# Minibinder changes against a PTS EIIB type-4 domain

The target was the PTS EIIB type-4 domain-containing protein from Thermoanaerobacteraceae.

Target sequence: MGIIFWRVDGRLIHGQIAIAWARLLNVDEIAVISDEVVNDEFQKNLLELAVPPGVKLTVCSVKKAKKLIEKEYFKGKRTMVVFKYIKEAVQLVKEGINIPSLNIGGVYYSEGKTQYNKALSLDENDIKDLKFLKEKGVELFYQVAPMNEKEPLTKYVSL

Starting binder sequence: MLEELKGMTLEEAIEFIERRYPNIDIPVYKRGPDGLIFLLKAKSVEEIRAMVRDEGAEAEYREFEGDKYIVLRSPSATVIIKLLE

A model of the two together, with the target as the first chain:
Amino acid sequence: MGIIFWRVDGRLIHGQIAIAWARLLNVDEIAVISDEVVNDEFQKNLLELAVPPGVKLTVCSVKKAKKLIEKEYFKGKRTMVVFKYIKEAVQLVKEGINIPSLNIGGVYYSEGKTQYNKALSLDENDIKDLKFLKEKGVELFYQVAPMNEKEPLTKYVSL
Amino acid sequence: MLEELKGMTLEEAIEFIERRYPNIDIPVYKRGPDGLIFLLKAKSVEEIRAMVRDEGAEAEYREFEGDKYIVLRSPSATVIIKLLE
């Protein structure tokens, strides 16, 4: 009960893979935590269309997510959190929120990034952020889809 | 078209859109927190032009993750048209 899964996915839930995770984990709620997304009605509308029947969608900023967690908003539900960017998870940890384990599920290529695997493209800022999370005791693992093997992120990236 | 959807159930709105635009595919739709949300796929440019003409001032062009969209908004409904090539 509460937040049972933490994932970074640049496609959020549009790409069907997050839907597979939500079904496997039998979640009641998907919480998208992203300052970019909360301010973009187009992205929010696409998320609403992608959410499975019977699953609640919450979209909020990092600051709001901290408040919701501190007030036990997610207590009594099975919640999956999805960040769009690694930096959003870092911001939440800097705010004092404990993330025991973070699925680096989809960080996609863009100009300036180095590709380490199909869904794992990182720049220097991403690496700095991942090192911070590791230093804070966050387990980091690479697993795109539920049928893939769960792999420590350090298999692909020196941290 | 969007004004006519005001107050309709989801089922009524789908039937209305399908009757008005018979070449439109509505693969995804939902009642969202701020009203009805539709994702449409149009097979003809004429259908897209007709929809935009009807909603002109509320139409917005958007590119997102390699796809192109036209978004039609009202207080009660949002219609997202994914442009097929």

All structures here were generated by a model, and the effects on binding were predicted from them rather than measured.

## 1. Position 28

Changing the binder's V to Q at position 28 had a positive predicted effect. Both side chains, on the first strand, rested against the target's L49. Glutamine is longer and more polar than valine, but it made no new contact that would explain the gain. This mutant became the incumbent, the design to beat.

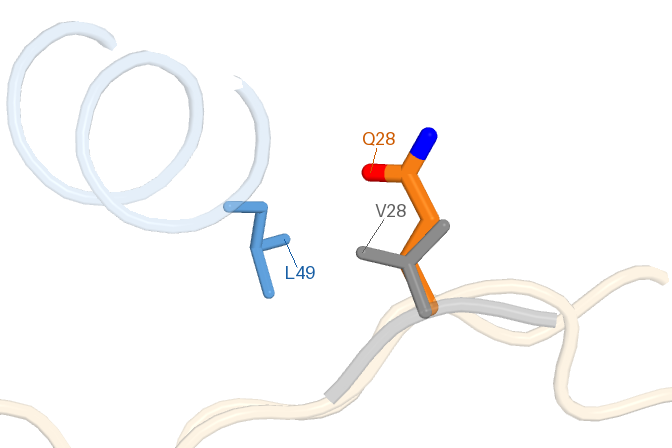
V to Q at binder position 28 beside target L49, with the old side chain in gray, the new one in orange and target residues in blue. Each close-up shows one of several predicted models, with close polar atoms joined by dashes; some don't hold up in repeat predictions, and the text doesn't count them.

## 2. Positions 64 and 78

This mutant combined F to L at position 64 with T to V at position 78, and the predicted effect was positive. On the third strand, F64 had touched target H14, F42, Q43 and L46, whereas the smaller leucine kept only F42 and Q43. On the fifth strand, T78 had only grazed target N45, but valine, with a methyl in place of the hydroxyl, packed against it. Binder R73 also gained a hydrogen bond to N45.

A closer fit around N45 may have helped, though neither change could be credited alone. Both joined Q28 in the new incumbent.

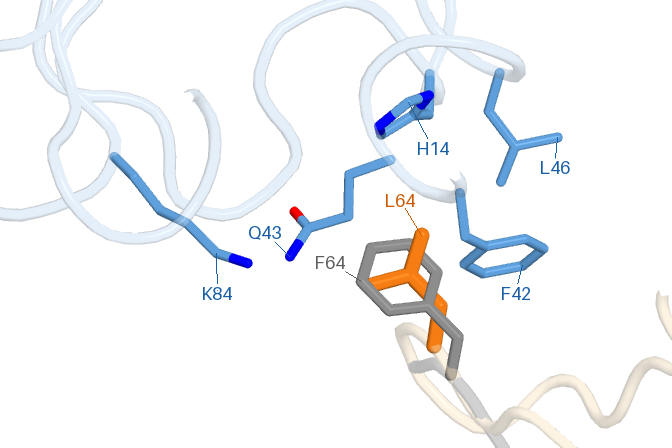
F to L at binder position 64, with target H14, F42, Q43 and L46.

## 3. Positions 28 and 30

Q to V at position 28, together with K to Y at position 30, gave a strongly negative predicted effect. Valine pressed against target L49, which Q28 only brushed in the incumbent. K30, also on the first strand, had held target E48 through a salt bridge and a backbone hydrogen bond, and tyrosine merely lay against it. Binder Y69 gained contact with target L46, while binder P33 and V78 lost theirs with E48 and N45, respectively.

Losing the lysine's two bonds was a likely cause, but the mutant also undid the favorable change at 28. The incumbent stayed.

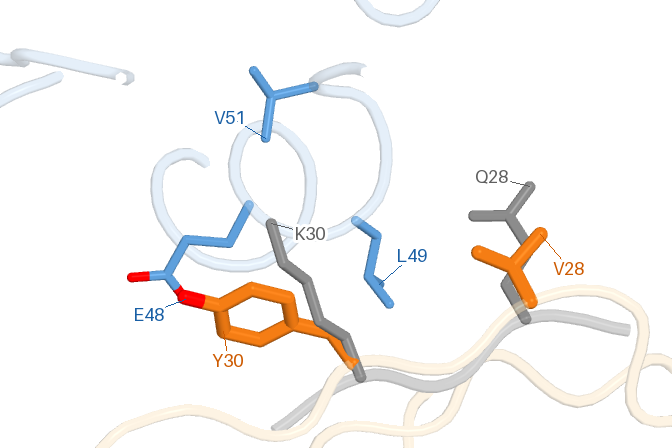
K to Y at binder position 30 and Q to V at 28, with target E48, L49 and V51.

## 4. Position 65

For E to N at position 65, the predicted effect was sharply negative. This loop glutamate had packed against target R11, and with asparagine the binder had no reliable modelled placement. A shorter, neutral side chain may have lacked the reach or charge to suit the arginine, although no salt bridge had been seen there. The change was dropped.

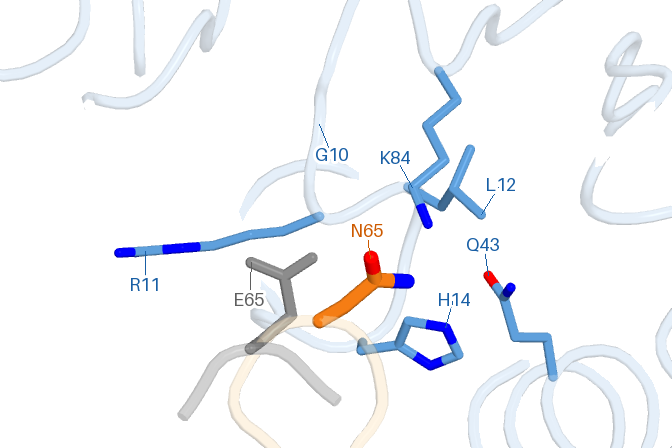
E to N at binder position 65, overlaid on the incumbent's pose near target R11, H14 and K84.

## 5. Position 33

A large negative effect was predicted for P to V at position 33. The proline sat in a loop against target E48, and the mutant could not be positioned with confidence. Proline restricts the backbone, so it may have held the loop in a shape that valine did not maintain. P33 was kept.

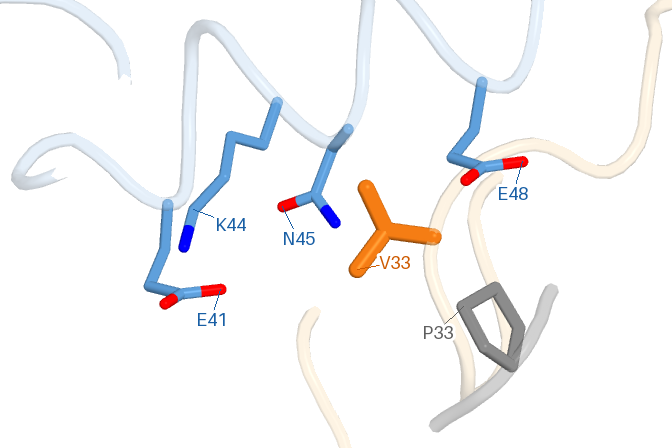
P to V at binder position 33, overlaid on the incumbent's pose near target E41, N45 and E48.

## 6. Positions 37 and 41

Pairing I to L at position 37 with K to F at position 41 left predicted binding about the same. Leucine, on the second strand, touched target N45, E48 and L49 just as isoleucine had. Binder position 41, in a loop, made no lasting contact with either side chain.

Elsewhere, binder K30 gained packing against target E48 and binder Y69 against L46, while binder V78 lost touch with N45. Binder D34 was also no longer near the like charge of target E41. These shifts brought no net benefit, and the incumbent remained.

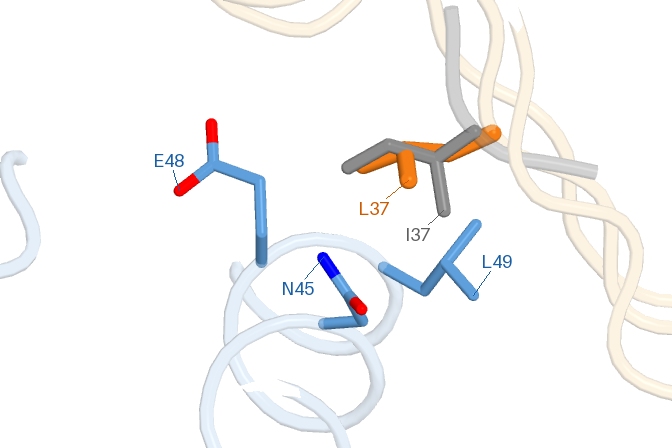
I to L at binder position 37, with target N45, E48 and L49.

## 7. Position 37

On its own, I to L at position 37 had a roughly neutral predicted effect. The contacts with target N45, E48 and L49 again persisted, suggesting that the site accepted either branching of a hydrophobic side chain this size. Binder K30 added packing against target E48, binder L64 reached target H14, and the D34 pairing with target E41 disappeared. The incumbent kept I37.

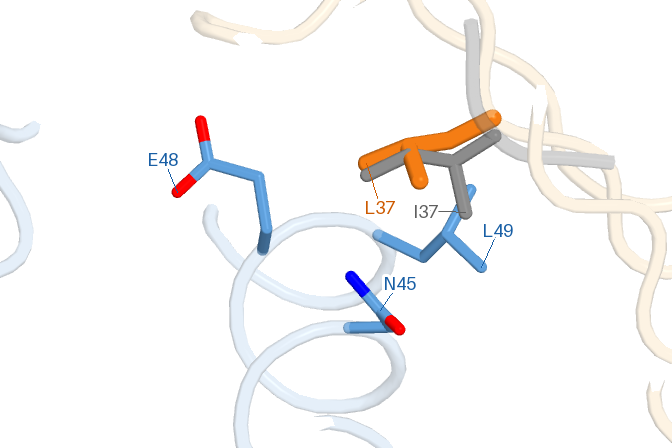
The single change of I to L at binder position 37, beside target N45, E48 and L49.

## 8. Positions 65 and 85

With E to N at both position 65 and position 85, the predicted effect was strongly negative. No dependable pose emerged. E65 had touched target R11, whereas E85, at the binder's C-terminus, had no stable contact. The change at 65 had already produced such a loss alone, so this mutant said little about 85. Neither change was retained.

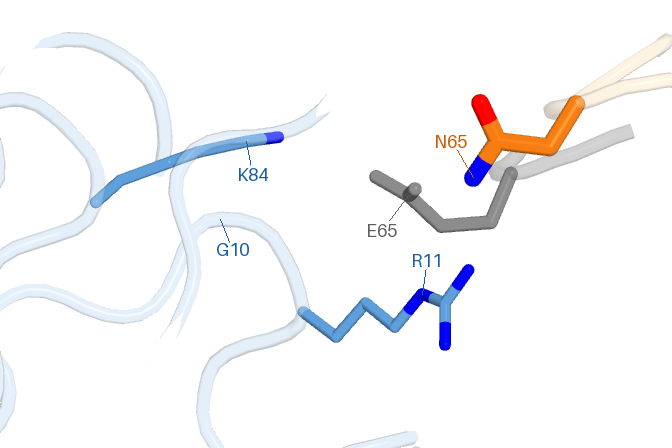
E to N at binder position 65, overlaid on the incumbent's pose near target G10, R11 and K84.

## 9. Position 64

L to Y at position 64 made little predicted difference. Leucine had touched only target F42 and Q43. Tyrosine kept both, reached H14 and L46, and hydrogen-bonded to H14 and Q43, while binder D34 no longer lay near target E41. The contacts did not explain why this brought no gain, though the cost of taking polar groups out of water can offset new hydrogen bonds. L64 stayed.

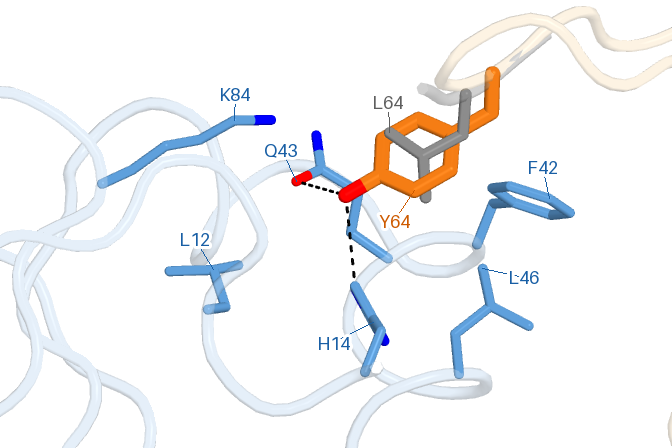
L to Y at binder position 64, with target H14, F42, Q43 and L46.

## 10. Positions 29 and 33

The predicted effect of Y to W at position 29 plus P to L at position 33 was heavily negative. Y29, on the first strand, had scarcely reached target L49, and P33 had rested on target E48. The mutant's position on the target was uncertain. As with valine at 33, losing proline's backbone constraint may have been responsible, but the bulkier tryptophan could also have contributed. The incumbent was unchanged.

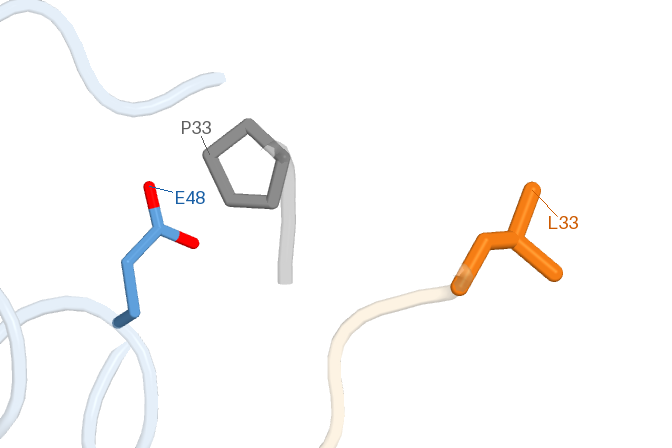
P to L at binder position 33, overlaid on the incumbent's pose beside target E48.

## 11. Position 62

Substituting R to Y at position 62 produced a large negative predicted effect. From the third strand, the arginine had formed a salt bridge with target D40 and packed against F42. Tyrosine preserved only the F42 contact, which suggested that packing could not stand in for the charge pair. R62 was retained.

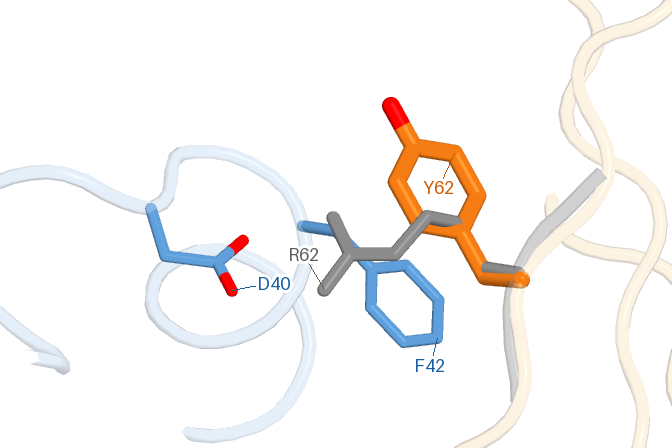
R to Y at binder position 62, with target D40 and F42.

## 12. Position 62

R to D at position 62 was predicted to have a strongly negative effect. Where arginine had engaged target D40 and F42, aspartate left the binder without a trustworthy pose. It probably brought a repelling charge toward D40 and offered little length to cover F42. The incumbent stood.

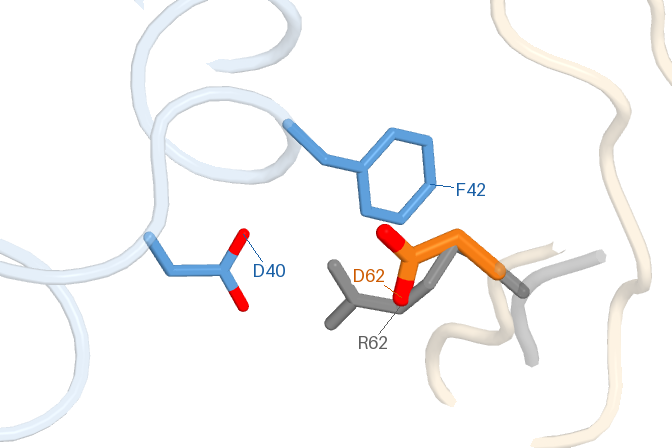
R to D at binder position 62, with target D40 and F42.

## 13. Position 65

The mutant with E to R at position 65 showed a steeply negative predicted effect. The model could not settle on a placement once the glutamate beside target R11 was gone. Two neighboring arginines may have repelled each other, but neutral asparagine had also fared badly, pointing to the loss of glutamate itself. E65 remained.

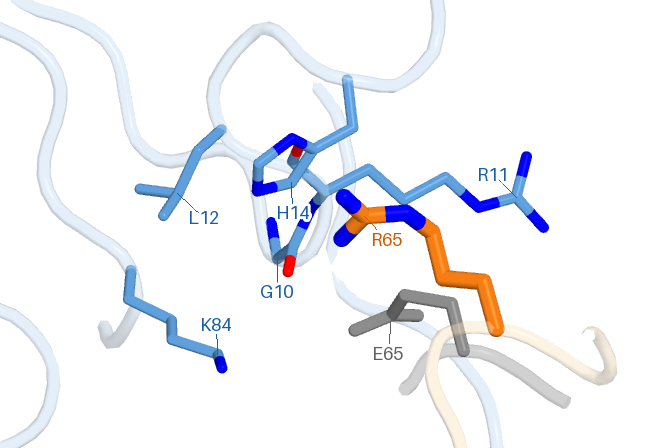
E to R at binder position 65, overlaid on the incumbent's pose near target R11, H14 and K84.

## 14. Position 62

For R to E at position 62, the prediction was strongly negative. Glutamate still touched target F42 but could not form the salt bridge to D40. Binder D34 was no longer close to target E41, which did not compensate. All three replacements at 62 lacked a positive charge, making that the likeliest shared cause. The change was not adopted.

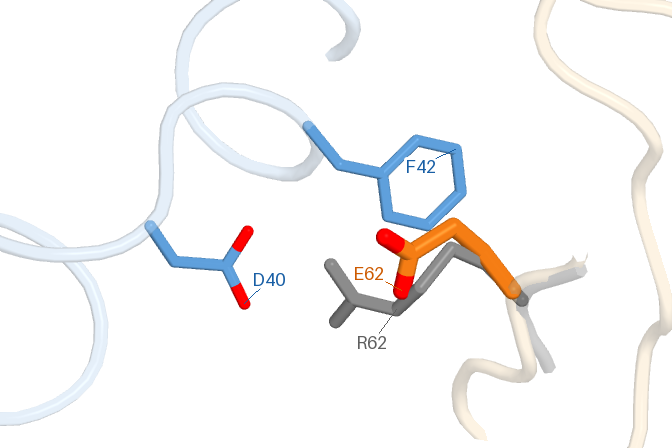
R to E at binder position 62, with target D40 and F42.

## 15. Positions 28 and 30

Q to F at position 28 with K to Q at position 30 had a large negative predicted effect. Phenylalanine turned a glancing contact with target L49 into packing. Glutamine at 30 kept the hydrogen bond to the backbone of target E48 but lost the salt bridge. This suggested that the lysine's charge mattered, although both mutants at 30 also replaced Q28, so the causes could not be separated. The incumbent held.

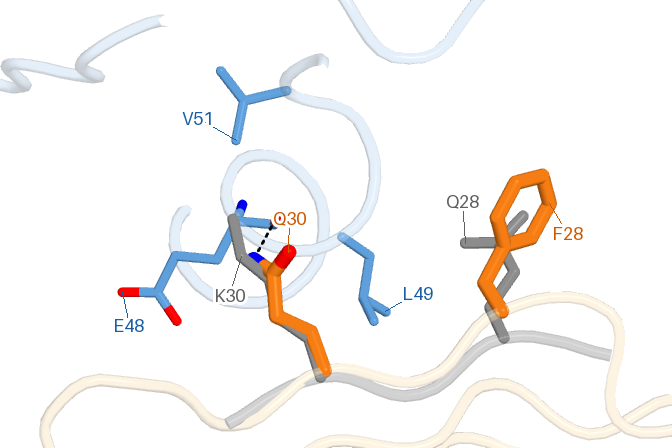
K to Q at binder position 30 and Q to F at 28, with target E48, L49 and V51.

## The final design

The best design was mutant 2, carrying V to Q at position 28, F to L at position 64 and T to V at position 78. Its interface was modelled with confidence, and its predicted binding was far better than that of the starting design.

Final binder sequence: MLEELKGMTLEEAIEFIERRYPNIDIPQYKRGPDGLIFLLKAKSVEEIRAMVRDEGAEAEYRELEGDKYIVLRSPSAVVIIKLLE

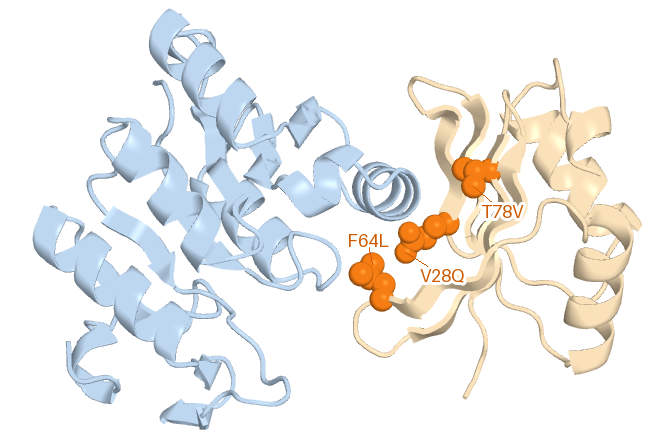
The final complex, with the target in pale blue, the binder in pale orange and the side chains that differ from the start as orange spheres.

## What the target wanted from a binder

The predictions favored positive side chains facing two of the target's acids: R62 at D40 and, less cleanly isolated, K30 at E48. They also favored glutamate at binder position 65 beside target R11, and proline at 33 against target E48. Every mutant that replaced one of these four had a strongly negative predicted effect, so such replacements, especially charge reversals at 62 or 65, were the changes to avoid.

Between the charge pairs, the binder covered a helical stretch of the target. Binder L64, Y69, V71 and I80 surrounded F42, while V78 packed against N45 and R73 hydrogen-bonded to it. Of these, only 64 and 78 were varied. Isoleucine and leucine served equally at 37, as did leucine and tyrosine at 64, and glutamine was preferred to valine at 28. Extra contacts alone did not improve predicted binding, nor did the mutants that separated binder D34 from target E41.